Substitutions in a nanobody against a Leptospira DNA-binding protein

Our target is a Cro/C1-type helix-turn-helix DNA-binding domain protein from Leptospira.

The target sequence, which may be a single domain of it: MSLSIVKQEVITAIREEVKRRGLSIRGIVDISDLSYTQIQKIIFEDHPNVSLDSLLTLCEALRIPYGLYIKNKKT

The starting nanobody, numbered sequentially along the chain: QVQLVESGGGSVQAGGSLRLSCAASGSTSSIFIMGWYRQAPGKQRELVAAITDGGDTRYADFVKGRFTISRDNAKNTVYLQMNSLKPEDTAVYYCKADTLGGRGIFGDNYYWGQGTQVTVSS

A model of the two together, with the target as the first chain:
């Protein structure tokens, strides 16, 4: 699984929470360290140039739970 | 599944106006973003305007206040008011809907209309 696929899963989770809570972009900016432009990219762009770090920090601000796992390979 | 039907295209002289409509049907409660894209012959499809179900908007730079996107959530319809039209606005205009609830499911997150032709004569 590539990093770009992981980032899109996180973005989808963010978009779902935004829709569920009826949040505006301004409302998200007010509770996060991200700029209006970065939030706009996350909401509207298919493959935004935004770091996984920023996306997970946004999850924390939105109180979206997440877990990170490294799968073991069997040899 | 979501179906999108565009209307309102046509021919107009430069400086004129057109209003595009896109009606969504099917599983419309899952739609988060609706928007308009355009494609001129020999060019790639490009964003014109998009709007969330909460009313937040994004416009391409070339719009420069000439176009306004709006949304009627009760009718599941998005509109593009196009003013001060220029010959370079000539293109096929496509409606797009982005859906949620299909997390991790490929091919189920985006729906396109068949497009409506806009032709602007000088």
């Amino acid at each position: 699984m590539s990093l770009s696929i992981v980032k899109q899963e996180v973005i989808t989770a963010i978009r779902e929470e935004v829709k569920r809570r009826g949040l505006s972009i301004r409302g998200i900016v007010d509770i996060s360290d991200l700029s209006y432009t970065q939030i706009q990219k996350i909401i509207f762009e298919d493959h935004p140039n935004v770091s996984l770090d920023s996306l997970l920090t946004l999850c924390e601000a939105l109180r979206i739970p997440y877990g990170l796992y490294i799968k073991n390979k069997k040899t | 599944q979501v179906q999108l039907v565009e209307s309102g295209g046509g021919s107009v002289q430069a400086g004129g106006s057109l209003r595009l409509s896109c009606a969504a049907s099917g599983s419309t409660s899952s739609i988060f973003i609706m928007g308009w894209y355009r494609q001129a012959p020999g060019k790639q499809r490009e964003l014109v305007a998009a709007i969330t179900d909460g009313g937040d908007t994004r416009y391409a730079d070339f719009v420069k206040g000439r176009f306004t996107i709006s949304r009627d959530n009760a009718k599941n319809t998005v509109y593009l008011q196009m003013n001060s039209l220029k010959p370079e606005d000539t293109a096929v205009y496509y409606c797009k809907a982005d859906t949620l609830g299909g997390r991790g499911i490929f091919g189920d997150n985006y729906y396109w209309g068949q497009g409506t032709q806009v032709t602007v004569s000088s």

Nothing here is measured: every structure and every effect on binding is a prediction.

We begin with R58L, in the binder's CDR2. The arginine lies against the target's Q40 and F44 and makes a salt bridge with E45. As long as R58L is included, the binder is predicted to outbind the starting design. Leucine gives up the salt bridge but stays against Q40 and F44, so a compact, greasy side chain beside that aromatic ring seems worth more than the charge pair. We carry R58L forward.

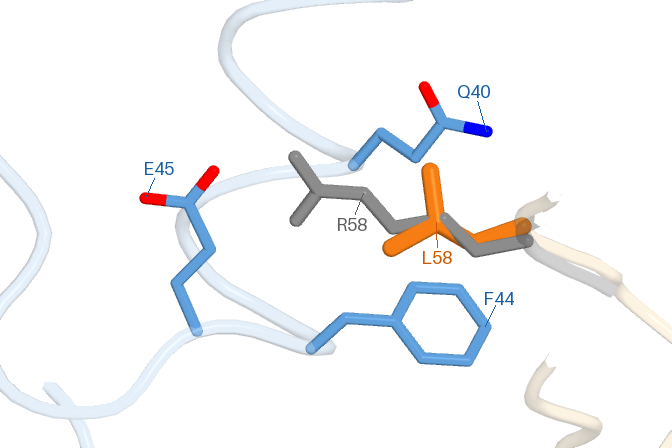
R58L beside the target's Q40, F44 and E45, with the old side chain in gray, the new one in orange and the target's residues in blue. These views use one predicted model apiece and draw its polar contacts as dashes; the text counts only contacts that most of the models share.

Now to CDR1 and I31W. The isoleucine hydrogen-bonds to the target's K19 through its backbone. Owing to I31W, the modelled complex weakens. Tryptophan only grazes K19, and elsewhere the binder's L100 leaves target R15, while its Y110 loses a hydrogen bond to target D46. Perhaps the big ring shifts the way the loops sit. We keep isoleucine.

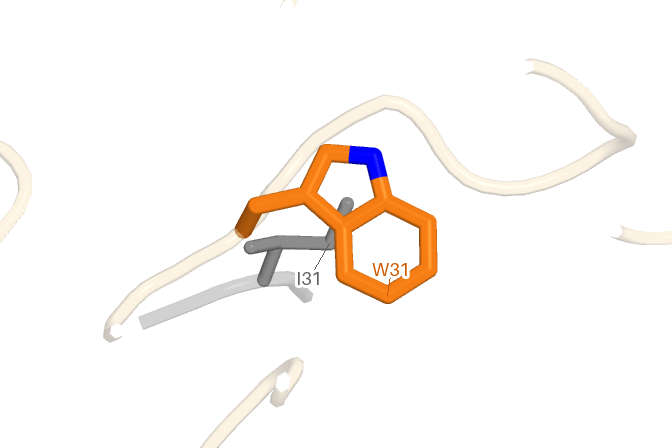
I31W, with no target residue close enough to be drawn.

Back in CDR2, we try D56I. The aspartate rests against the target's S24 and I25 and hydrogen-bonds to the backbone of I25. Following D56I, this binder is expected to bind much more weakly than the best design so far. Isoleucine touches I25 and F44, but its side chain cannot hydrogen-bond. The binder also loses backbone bonds from I31 to target K19 and from T57 to target Q40, and its F32 slips off target V18. The aspartate probably helps position the whole binder.

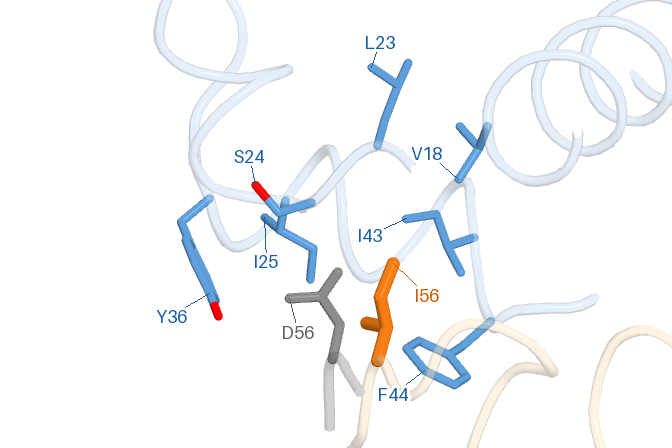
D56I among target residues including S24, I25 and F44.

Next comes F32L. This CDR1 phenylalanine nestles among the target's R15, V18, K19 and I43. As long as F32L is included, the binder is predicted to fall far short of the best design so far. Leucine keeps R15 and K19 but misses the hydrophobic V18 and I43, and a new salt bridge from binder R103 to target E9 does not compensate. It appears to take a full ring to fill this space.

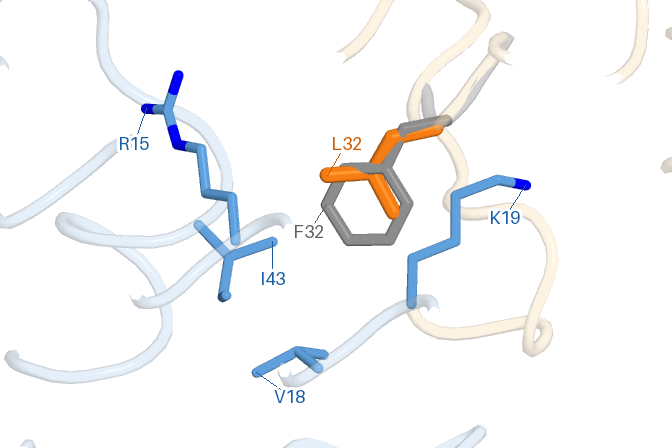
F32L with the target's R15, V18, K19 and I43.

We return to CDR2 for L58E, replacing the leucine that lies against target Q40 and F44. Owing to L58E, the computed complex weakens sharply, and no reliable binding pose emerges. We have no contacts to read, but a negative charge beside F44 and near the target's E45 is plausibly unwelcome. That would fit the order here: leucine, then arginine, then glutamate.

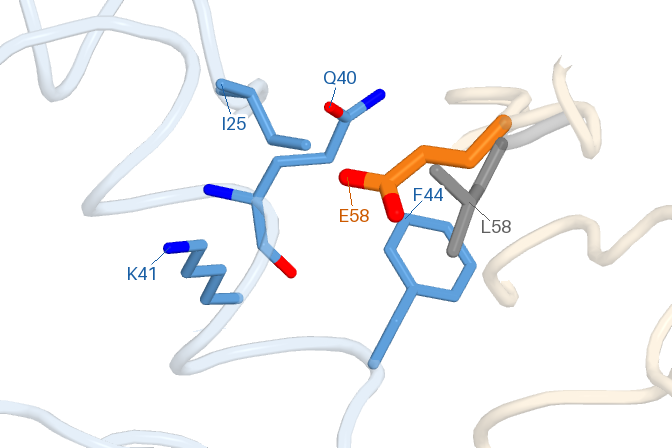
L58E laid onto the earlier design's pose, with the target's I25, Q40, K41 and F44.

The next mutant is I31K, again at the residue whose backbone bonds to target K19. Following I31K, predicted binding is far weaker. The lysine makes no lasting contact with the target. Repulsion from K19 could contribute, but neutral tryptophan loses the backbone bond too, so the broader inference is that isoleucine supports the shape of this loop.

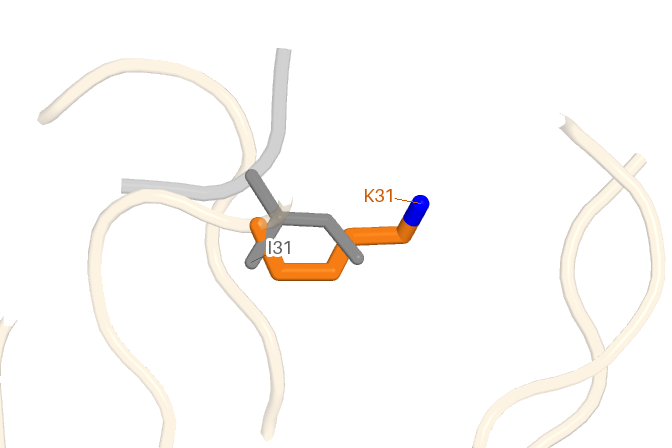
I31K, with no target residue near enough to appear.

Consider A50Y, in CDR2, where the alanine touches the target's F44. As long as A50Y is included, the binder is expected to underperform the best design so far by a wide margin. Tyrosine still touches F44, but the backbone bond from binder T57 to target Q40 disappears. There is probably too little room, so the ring pushes the neighbouring backbone away.

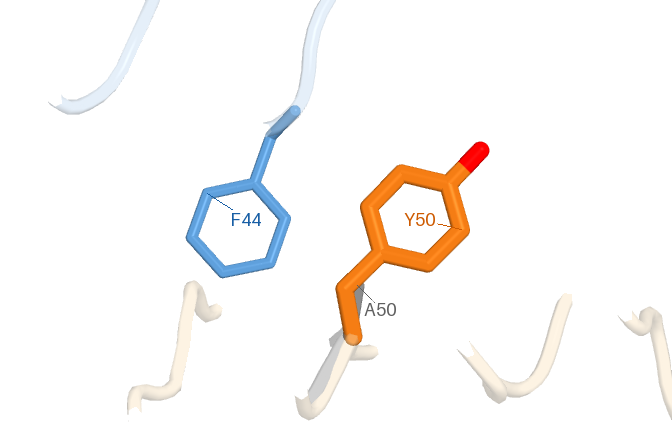
A50Y next to the target's F44.

With D56E, we lengthen the aspartate that bonds to the backbone of target I25. Owing to D56E, the predicted complex weakens. Glutamate stays against S24 and I25, yet the hydrogen bond is gone. Both substitutions here lose that bond, which suggests it needs a polar group at just the reach of aspartate. Staying polar may be why glutamate costs less than isoleucine.

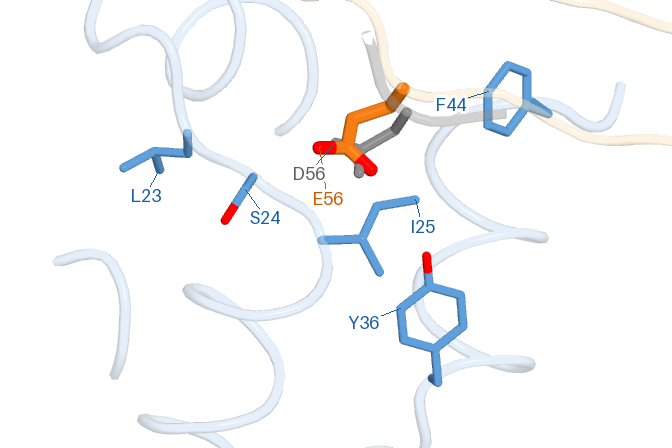
D56E among target residues including L23, S24 and I25.

Now take I33F, at a CDR1 isoleucine that leans on the target's F44. Following I33F, the binder is modelled as binding more weakly. The new ring also meets F44, so the contacts do not explain the drop. Isoleucine may simply be the better shape.

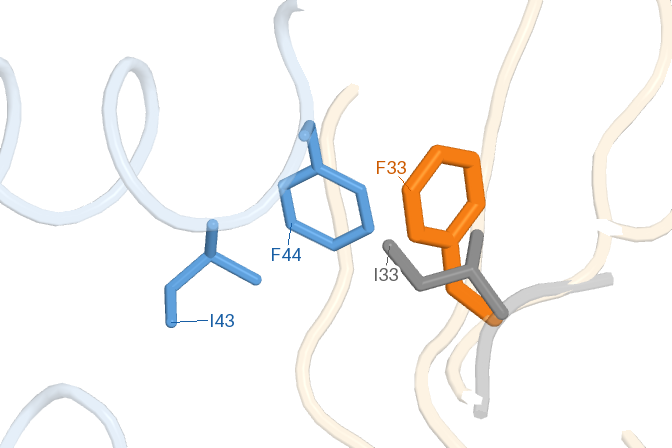
I33F beside the target's I43 and F44.

In D53Y, we replace a CDR2 aspartate that forms a salt bridge with the target's K19. As long as D53Y is included, the binder is predicted to trail the best design so far. Tyrosine lies along K19 without pairing with its charge, and binder T57 again loses its backbone bond to target Q40. This lysine seems to prefer an acidic partner.

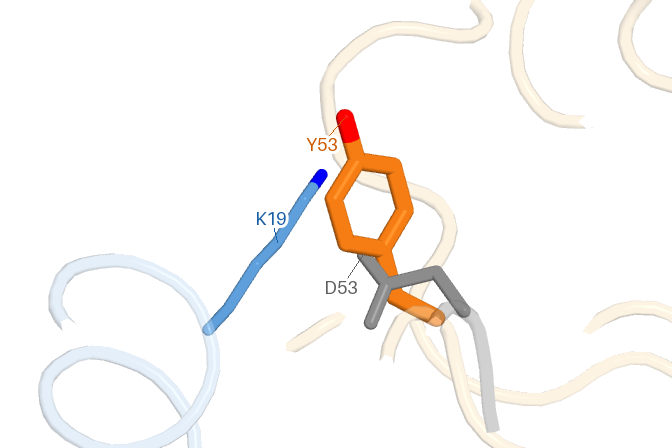
D53Y with the target's K19.

F32Q revisits the ring held among target R15, V18, K19 and I43. Owing to F32Q, the modelled complex becomes much weaker, and its pose cannot be placed with confidence. Glutamine is polar and flexible, presumably a poor partner for V18 and I43. Taken with leucine, it suggests that the site needs a side chain both large and hydrophobic.

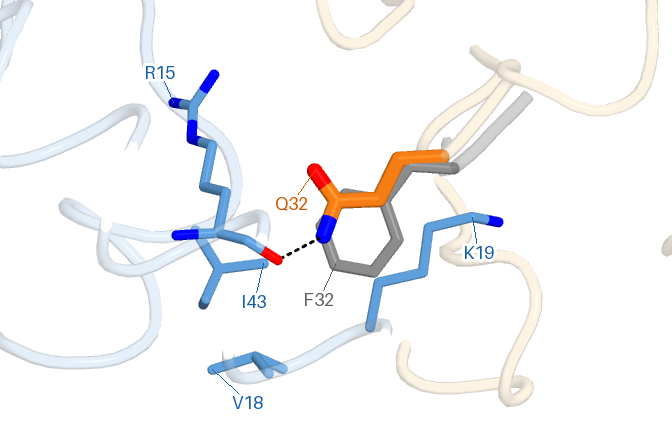
F32Q with the target's R15, V18, K19 and I43.

Then we have A50R, at the alanine facing target F44. Following A50R, the binder is expected to bind far more weakly, and no dependable pose is found. Burying a charge may add to the cost, but what arginine shares with tyrosine is bulk, so crowding is the simpler inference. Alanine stays.

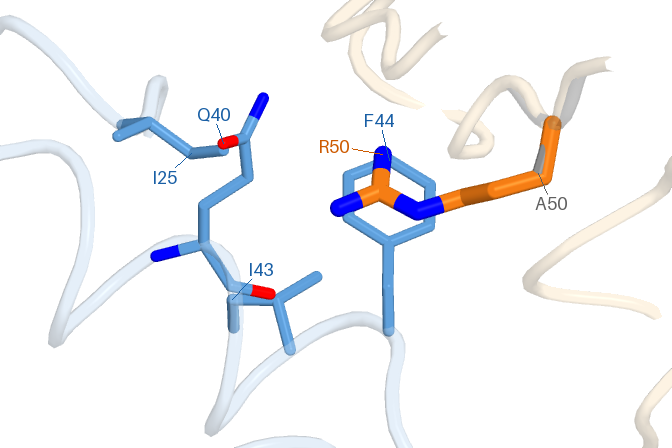
A50R laid onto the earlier design's pose, with the target's I25, Q40, I43 and F44.

We move to CDR3 for D98L. This aspartate sits close to the target's D46, negative charge against negative charge. As long as D98L is included, the binder is predicted to outbind the best design so far. Leucine removes that pairing and touches target R15. Relief of repulsion is a likely reason, though this mutant cannot separate it from the new contact. D98L joins R58L in the design.

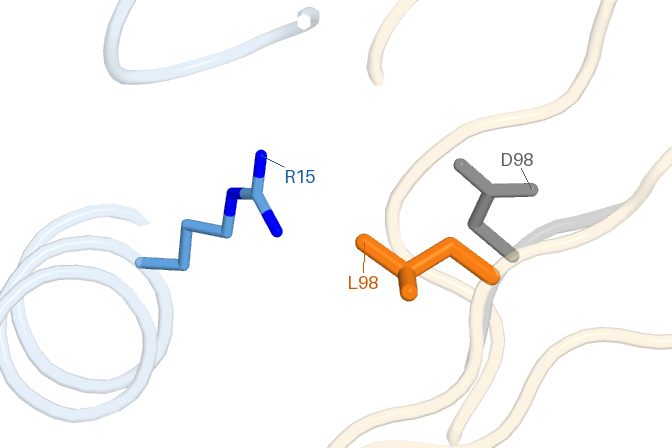
D98L beside the target's R15.

Further along CDR3 is D108E. The aspartate rests against target T12, hydrogen-bonds to it, and forms a salt bridge with R15. Owing to D108E, the computed complex strengthens. Glutamate keeps all this and adds a hydrogen bond to target Q8, probably thanks to its longer reach, while binder F106 gains contact with T12. The binder's Y110 leaves target D46, and its L98 leaves target R15, hinting that L98 helps mainly by removing a charge. We carry D108E forward too.

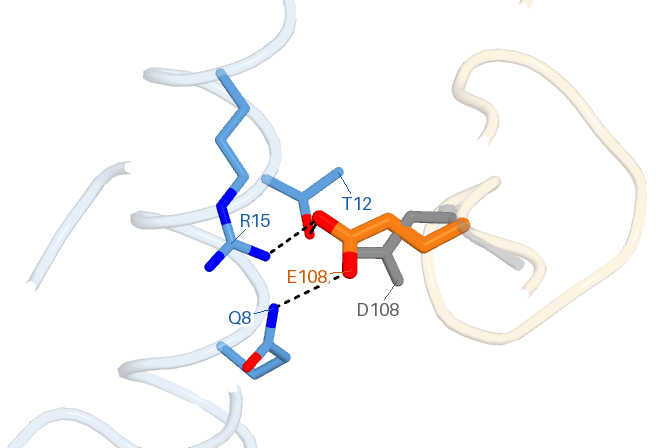
D108E with the target's Q8, T12 and R15.

Nearby, F106Y adds a hydroxyl to a ring that lies across the target's helical I5, Q8, E9 and T12. Following F106Y, predicted binding is about as strong as before. Tyrosine touches the same residues, so the ring seems to do the work and the hydroxyl to matter little. We keep phenylalanine.

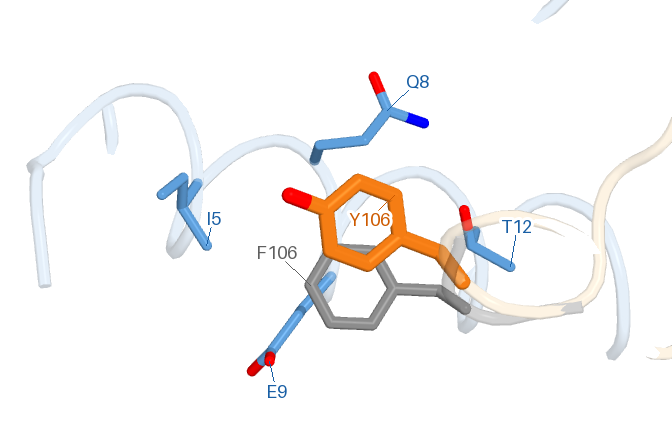
F106Y against the target's I5, Q8, E9 and T12.

Next door is G107K, at a glycine with no persistent target contact. As long as G107K is included, the binder is expected to track the best design so far closely. Lysine just brushes target T12 and E16, while binder F106 loses touch with target I5 and Q8. These contacts do not clearly explain the tie, and we keep glycine.

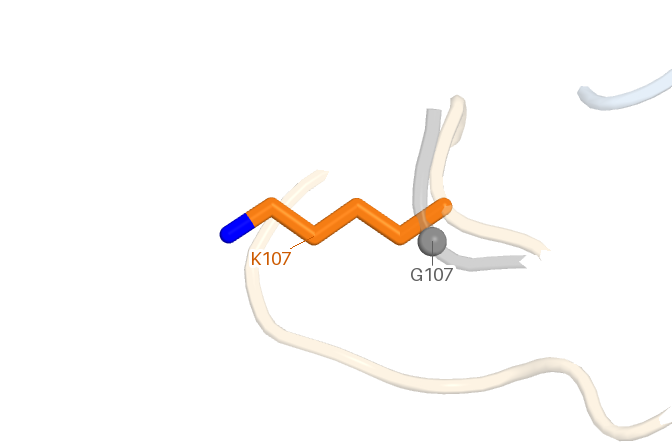
G107K, with no target residue close enough to be shown.

The best design overall therefore carries R58L, D98L and D108E. It is predicted to bind far better than the starting nanobody, with a confidently modelled interface.

Its sequence: QVQLVESGGGSVQAGGSLRLSCAASGSTSSIFIMGWYRQAPGKQRELVAAITDGGDTLYADFVKGRFTISRDNAKNTVYLQMNSLKPEDTAVYYCKALTLGGRGIFGENYYWGQGTQVTVSS

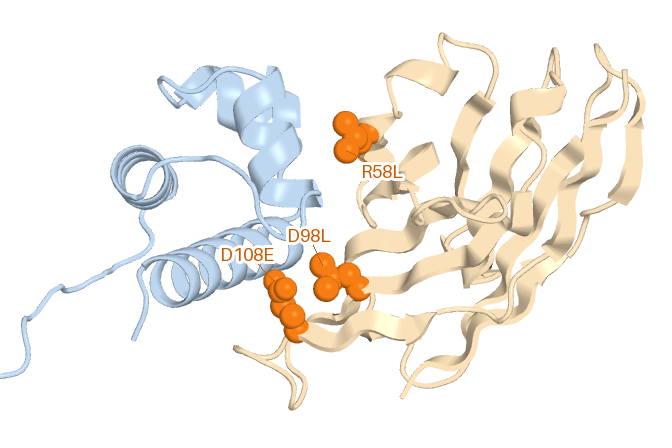
The whole final complex, with the target in pale blue, the binder in pale orange and the side chains that differ from the start as orange spheres.

So what does this target want? The predictions favor a close hydrophobic fit around its F44, supplied by the binder's small A50, its aliphatic I33 and L58, and T52 alongside. They favor phenylalanine at binder position 32, filling the space among target R15, V18, K19 and I43, and either phenylalanine or tyrosine at 106, against the helix bearing I5 and T12.

Around these, they favor precisely placed acids on the binder: D53 for target K19, the short D56 for the backbone of target I25, and the longer E108 for target Q8, T12 and R15. They also favor keeping binder I31 and the backbone bond from binder T57 to target Q40. The binder's K96 pairs with target D46, and its L100 lies along target R15, E16 and K19, though neither is varied here.

What the predictions disfavor in the binder is bulk at 50, an aromatic ring at 31 or 33, lysine at 31, a smaller or polar side chain at 32, and acids at 58 and 98, near the target's own E45 and D46.